Mutating a minibinder against a bacterial Stage 0 sporulation protein A homolog

Target, Stage 0 sporulation protein A homolog (possibly a single domain): MNILVMDDEEEICKIFINWLSAEGHKVKSVLTGREAIELVKNEYFNVAFLDIIMPGIPGNIVLEEIKKISPETKVVMITGKLMNDYLLNKLIQKGAYGCIQKPFGIEEIKETLV

Starting minibinder: QTRSEVLDNIFESLVAAALRGSPRRREKAEELRARFRDAKRRSGPLSESEYNEFIKAIMAILYER

This is the structural model for those sequences.
Amino acid sequence: MNILVMDDEEEICKIFINWLSAEGHKVKSVLTGREAIELVKNEYFNVAFLDIIMPGIPGNIVLEEIKKISPETKVVMITGKLMNDYLLNKLIQKGAYGCIQKPFGIEEIKETLV
Amino acid sequence: QTRSEVLDNIFESLVAAALRGSPRRREKAEELRARFRDAKRRSGPLSESEYNEFIKAIMAILYER
């Protein structure tokens, strides 16, 4: 699959790149929402992992923009905050496919791609 | 590159990031790395589940205070 990762923390991007590339996926990572939106305008991604907490454009705004540009892209949000049903439902209403809560490992990434 | 090598690299990269942090974060990361290396020495190759638990643990260290 073609996979986009947006997180301002390079180490998080490295986890996704290292693991997903070893699984045979094509992975691109960006450190900003502006870059993420530009990539989606120019190429298709099956899945996008977006951190909610970002400097500049917040991740939830990036989610909305990506769903406008590429409705078929499955967007999975990454959050450091305790996820509850209210927050999850709000993300789903905005078009998110799912979410991953930090701290996470490779199994959490795998489960989102099944 | 084997799957175990990829998982080793992921874990060690996260440890390296934690070692650049506060003294508290460094101490926790060093303890976890010691457990990781000891587990590999004692048992041979770790399972994917064992790797997952070590990766989650080092990530938790990176994201705490």

All structures and binding effects here were computed, and none was measured.

1. I10T changed Ile10, in the binder's first helix, which lay against the target's Asn18 and Trp19. With I10T in place, predicted binding was weaker than for the starting sequence, which remained the working design. The variant could not be placed reliably on the target. Threonine is smaller and more polar, so it probably covered the tryptophan ring less well.

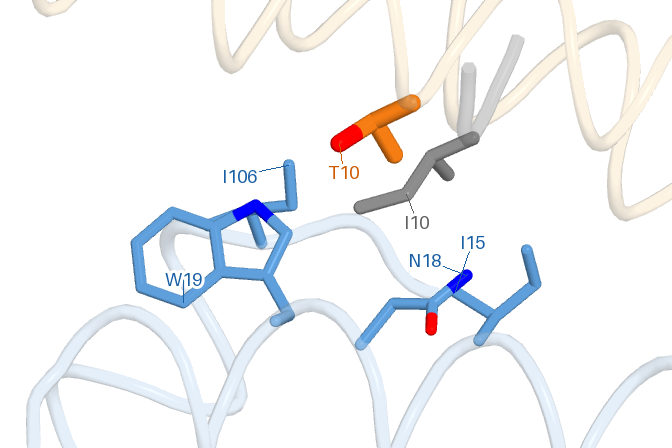
I10T near the target's Ile15, Asn18 and Trp19, with the old side chain gray, the new one orange and target residues blue. Here and below, any dashes link polar atoms that lie close in one sampled model; some don't hold up in repeat predictions, and the text doesn't count them.

2. M59R replaced Met59 in the binder's third helix, where it touched the target's Ile12, Pro103 and Phe104. The mutation seemed to diminish predicted affinity sharply and was dropped. No trustworthy complex emerged. A likely reason is that arginine brought a bulky, charged group into a largely nonpolar site, where shedding its water would be costly.

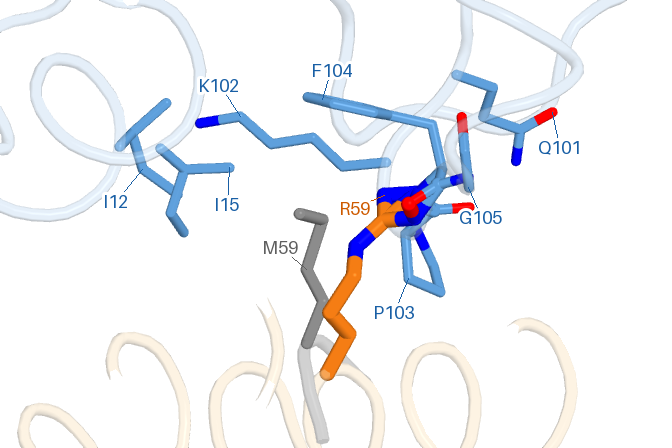
M59R with the target's Ile12, Ile15, Pro103 and Phe104.

3. M59A cut the same methionine, with its contacts to target Ile12, Pro103 and Phe104, down to a methyl group. The variant was predicted to bind less strongly than the working design, so Met59 stayed. Its position on the target was uncertain, but alanine presumably reached too little of the surface that methionine had covered.

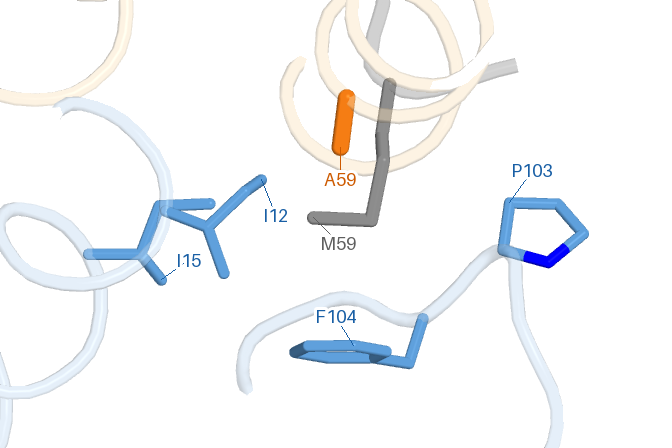
M59A with the target's Ile12, Ile15, Pro103 and Phe104.

4. N52S altered Asn52 in the binder's third helix, which rested against target Gly105 and Glu107 and hydrogen-bonded to the backbone of Ile106 and Glu107. With serine there, computed binding was weaker, and the mutation was discarded. The model gave no dependable binding geometry. Those target residues lie at the start of a helix, where backbone NH groups need partners, and serine may have been too short to reach them.

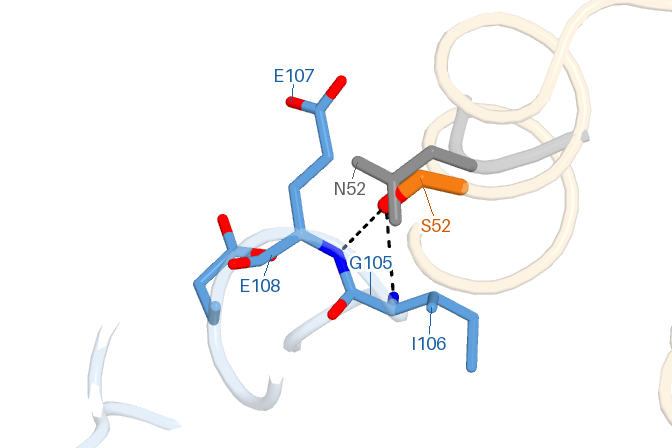
N52S beside target residues Gly105 through Glu108.

5. Y63K swapped out Tyr63, near the end of the binder's third helix, which touched target Glu9, Ile12 and Lys102 and hydrogen-bonded to Glu9 and Lys102. It seemed to leave predicted affinity about intact, and the working design did not change. The new lysine touched only Lys102, putting two positive charges close together, while binder Asn52 gained a hydrogen bond to target Glu108. That so much could go at no clear cost suggested that the tyrosine's hydrogen bonds contributed little overall.

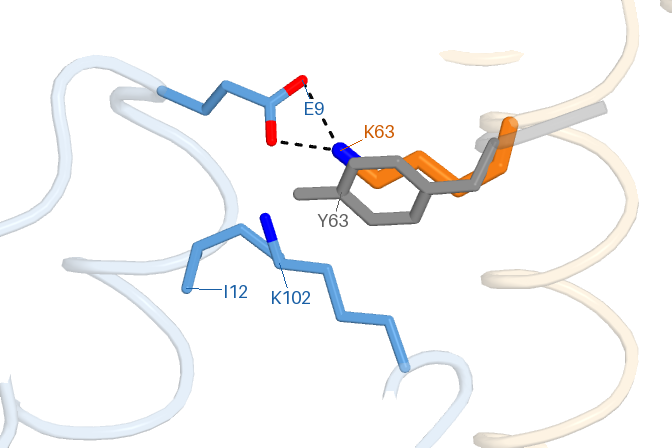
Y63K with the target's Glu9, Ile12 and Lys102.

6. S13W put tryptophan at Ser13 in the binder's first helix, which only grazed target Glu11 and Lys14. In the prediction, this variant bound less strongly than the working design, and it was set aside. No well-defined complex was found. Perhaps the large ring had no suitable place among the charged side chains at this edge of the interface.

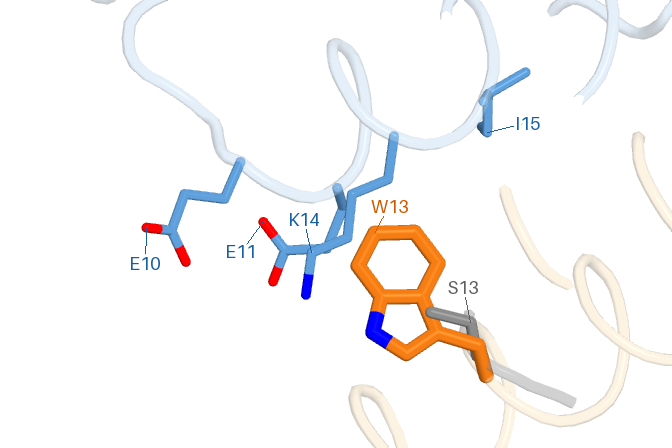
S13W near the target's Glu10, Glu11, Lys14 and Ile15.

7. Y63F removed the hydroxyl from binder Tyr63, the residue hydrogen-bonded to target Glu9 and Lys102 and in contact with Ile12. With Y63F in place, modelled binding was stronger, and this became the working design. Phe63 still lay against Glu9 and Ile12 but left Lys102. Elsewhere, binder Leu62 met target Glu11, and binder Asn52 hydrogen-bonded to Glu108. The ring may have kept the useful nonpolar contact while avoiding the cost of partly burying a hydroxyl.

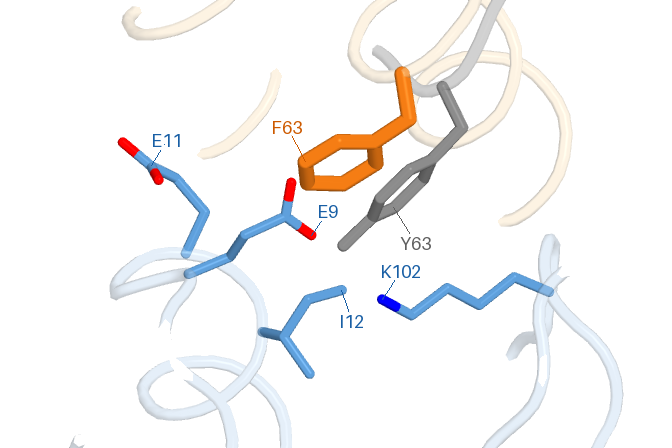
Y63F with the target's Glu9, Glu11, Ile12 and Lys102.

8. S13Q returned to binder Ser13, which had no consistent contact with the target in the working design. The mutation seemed to lower predicted affinity and was not kept. Gln13 formed a hydrogen bond to target Asn18, but the one between binder Asn52 and target Glu108 disappeared. An exposed hydrogen bond often earns little because water competes for it. With both larger residues faring worse, this position appeared to suit a small side chain.

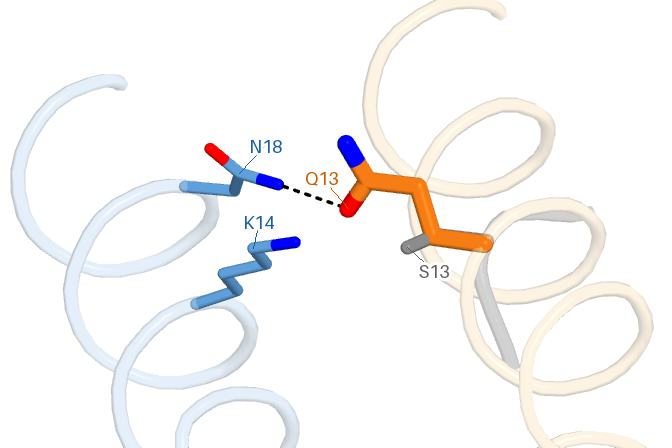
S13Q with the target's Lys14 and Asn18.

9. E48L replaced Glu48, early in the binder's third helix, which formed a salt bridge with target Lys110. The variant was computed to bind more strongly and took over as the working design. Leu48 settled against target Ile106 and Glu107. Binder Ile55 also reached Ile106, and binder Asn52 added a hydrogen bond to Glu107, while binder Lys56 lost some contact with Glu108. Covering Ile106 was probably worth more than an exposed salt bridge, and removing a negative charge near Glu107 may have helped too.

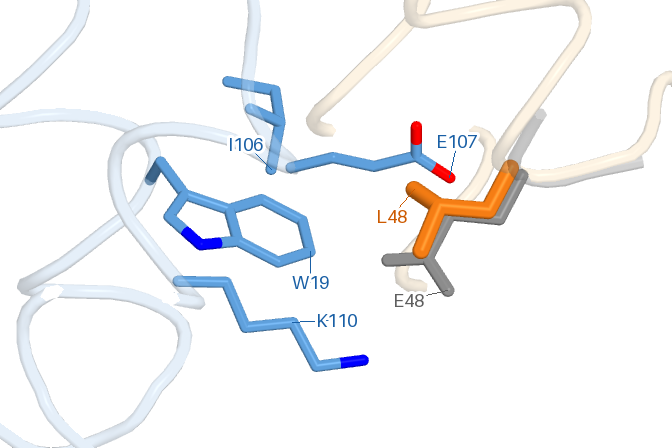
E48L with the target's Trp19, Ile106, Glu107 and Lys110.

10. N52Q lengthened binder Asn52 by one methylene. The asparagine was then touching target Gly105 and Glu107 and hydrogen-bonding to Glu107, Glu108 and the backbone of Ile106 and Glu107. With N52Q in place, predicted binding was far weaker, so Asn52 was retained. The variant found no convincing placement. Since both a shorter and a longer polar residue did worse, the backbone hydrogen bonds probably demanded a particular reach.

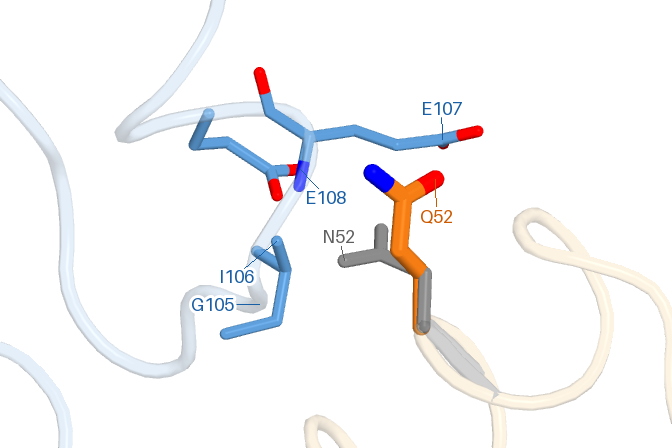
N52Q laid onto the earlier design's pose, beside target residues Gly105 through Glu108.

11. M59Q put an amide in place of binder Met59, which still contacted target Ile12, Pro103 and Phe104. The mutation seemed to enhance predicted affinity and was carried forward. Gln59 lay against Ile15 and Pro103 and hydrogen-bonded to the backbone of Phe104, although binder Ala60 lost its contact with Pro103. Glutamine is uncharged and has about methionine's reach, so it could plausibly fill the same space while satisfying a backbone polar group.

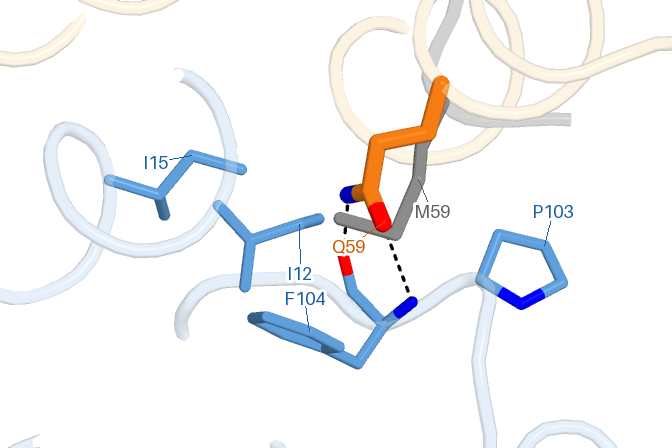
M59Q with the target's Ile12, Ile15, Pro103 and Phe104.

12. N52D and K56M were made together in the binder's third helix. Asn52 had its hydrogen bonds to target Ile106, Glu107 and Glu108, while Lys56 ran along Pro103, Phe104 and Gly105 and formed a salt bridge with Glu108. The double variant was predicted to bind more strongly and became the working design. Asp52 touched Gly105 and Ile106 and kept both backbone hydrogen bonds, though it lost the other two and put its charge near Glu108. Met56 kept the loop contacts without the salt bridge. Binder Arg20 regained its salt bridge with target Glu11, while binder Leu48 and Ile55 lost touch with Lys110 and Ile106, respectively. Aspartate matches asparagine in length and is well suited to capping the start of a helix, and methionine offers a nonpolar surface to the loop. Either could explain the gain, but neither was tested alone.

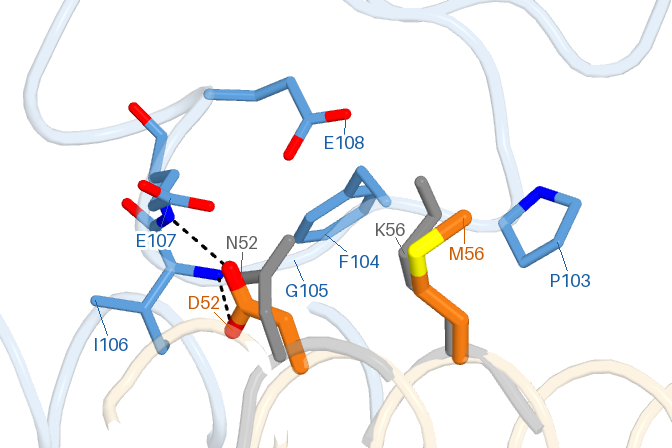
N52D and K56M along target residues Pro103 through Glu108.

13. Q59V replaced binder Gln59, which touched target Ile15 and Pro103 and hydrogen-bonded to the Phe104 backbone. With valine in place, computed binding was much weaker than for the working design, which kept Gln59. The complex could not be modelled with any certainty. Short, branched valine cannot make that hydrogen bond and probably could not reach as far into the site.

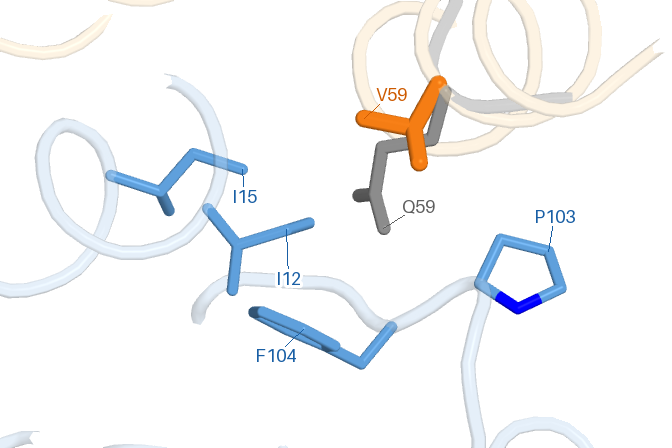
Q59V laid onto the earlier design's pose, with the target's Ile12, Ile15, Pro103 and Phe104.

14. L7F enlarged Leu7 in the binder's first helix, which sat against target Trp19 and Ile106. It seemed to diminish predicted affinity greatly and was rejected. Phe7 touched the same two residues, so the contacts did not explain the drop. One possibility is that the rigid ring fitted poorly in the space leucine had occupied.

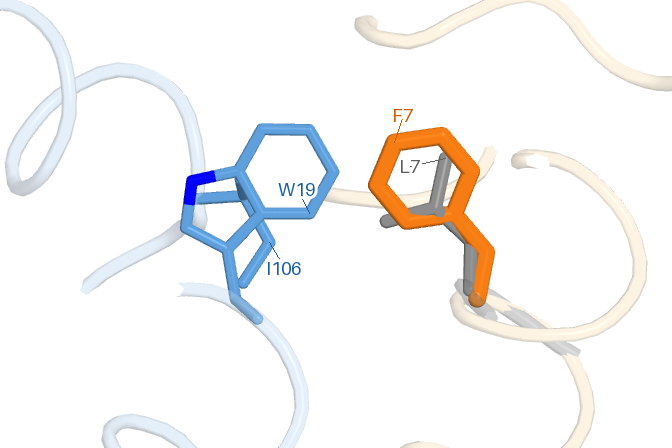
L7F with the target's Trp19 and Ile106.

15. V6F changed the neighboring binder residue, Val6, which contacted target Trp19 and Ala22. This variant was predicted to bind far less strongly than the working design and was also left behind. No reliable arrangement on the target was obtained. The two helices probably approach too closely here to admit a phenyl ring.

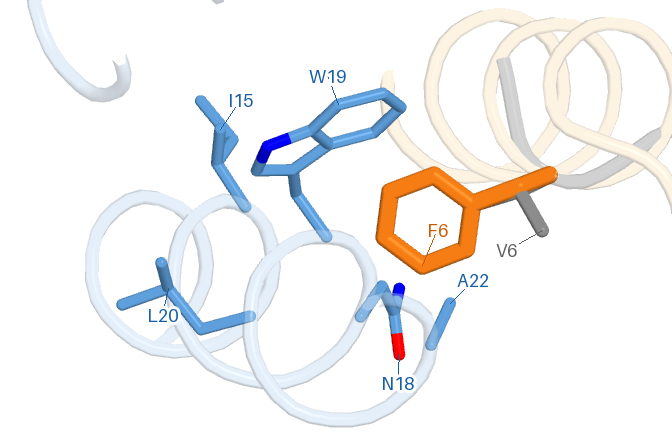
V6F laid onto the earlier design's pose, with the target's Asn18, Trp19 and Ala22.

16. L7T put a smaller, polar residue at binder Leu7, between target Trp19 and Ile106. With L7T in place, modelled binding was weaker, and leucine stayed. Thr7 still touched Trp19 but no longer reached Ile106. Taken with L7F, this suggested that the position needs a side chain long enough to span both residues, without the bulk of a ring.

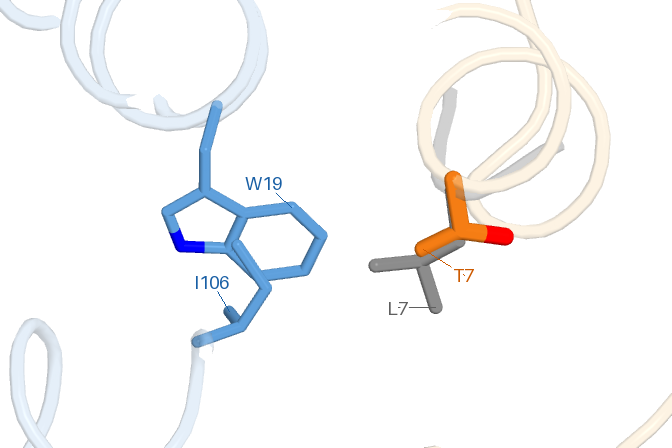
L7T with the target's Trp19 and Ile106.

17. Q59L exchanged binder Gln59, with its contacts to target Ile15 and Pro103 and its hydrogen bond to the Phe104 backbone, for leucine. The mutation seemed to cut predicted affinity severely and was not adopted. The variant's placement was unresolved. Leucine cannot form the hydrogen bond, but neither could the tolerated methionine, so its branched shape was probably part of the problem.

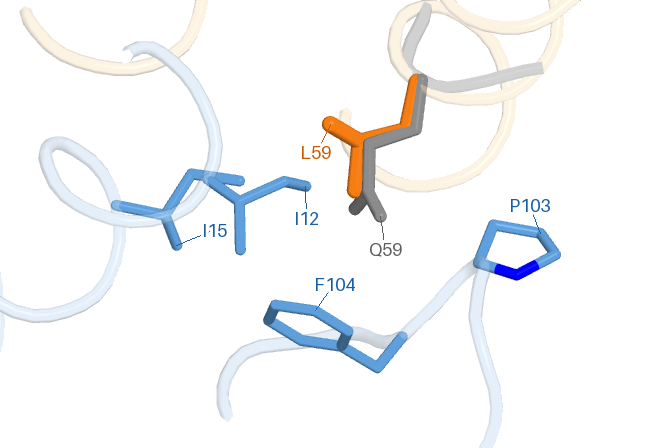
Q59L laid onto the earlier design's pose, with the target's Ile12, Ile15, Pro103 and Phe104.

The best design overall was variant 12, carrying E48L, N52D, K56M, M59Q and Y63F. It was predicted to bind far more strongly than the starting design, and its interface was modelled with confidence.

Final sequence: QTRSEVLDNIFESLVAAALRGSPRRREKAEELRARFRDAKRRSGPLSLSEYDEFIMAIQAILFER

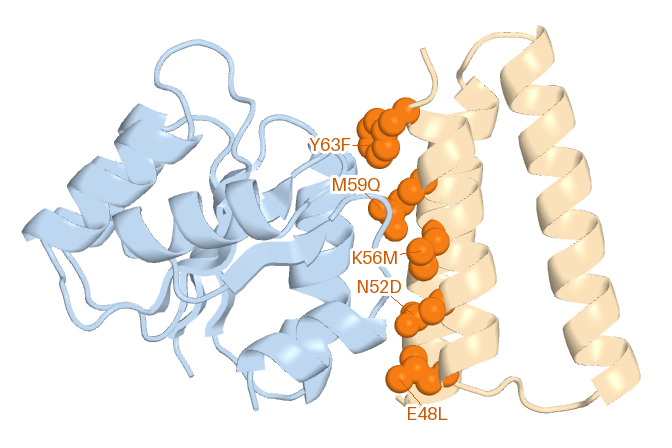
The whole final complex, with the target pale blue, the binder pale orange and the side chains that differ from the start as orange spheres.

On the binder's first helix, the predictions favored aliphatic side chains around target Trp19: valine at 6, leucine at 7 reaching across to Ile106, and isoleucine at 10. Phenylalanine at 6 or 7, threonine at 7 or 10, and larger residues at Ser13 all fared worse. Binder Leu14 and Ala17 touched target Ile15 and Glu11, and binder Arg3 and Arg20 formed salt bridges with target Glu23 and Glu11, but these four positions were never varied.

On the third helix, the predictions favored polar groups that meet the target's backbone at the right distance. Position 52 suited asparagine, or aspartate alongside Met56, against the backbone of Ile106 and Glu107, and did poorly with serine or glutamine. Position 59 suited a long, unbranched, uncharged residue, with glutamine preferred to methionine and able to bond to the Phe104 backbone. Alanine, valine, leucine and arginine were all disfavored there. Around these two positions, the predictions favored nonpolar cover over polar contacts with charged target side chains: Leu48 on target Ile106, Phe63 on target Ile12 and, with the caveat that it came paired with Asp52, Met56 along the loop from Pro103 to Gly105.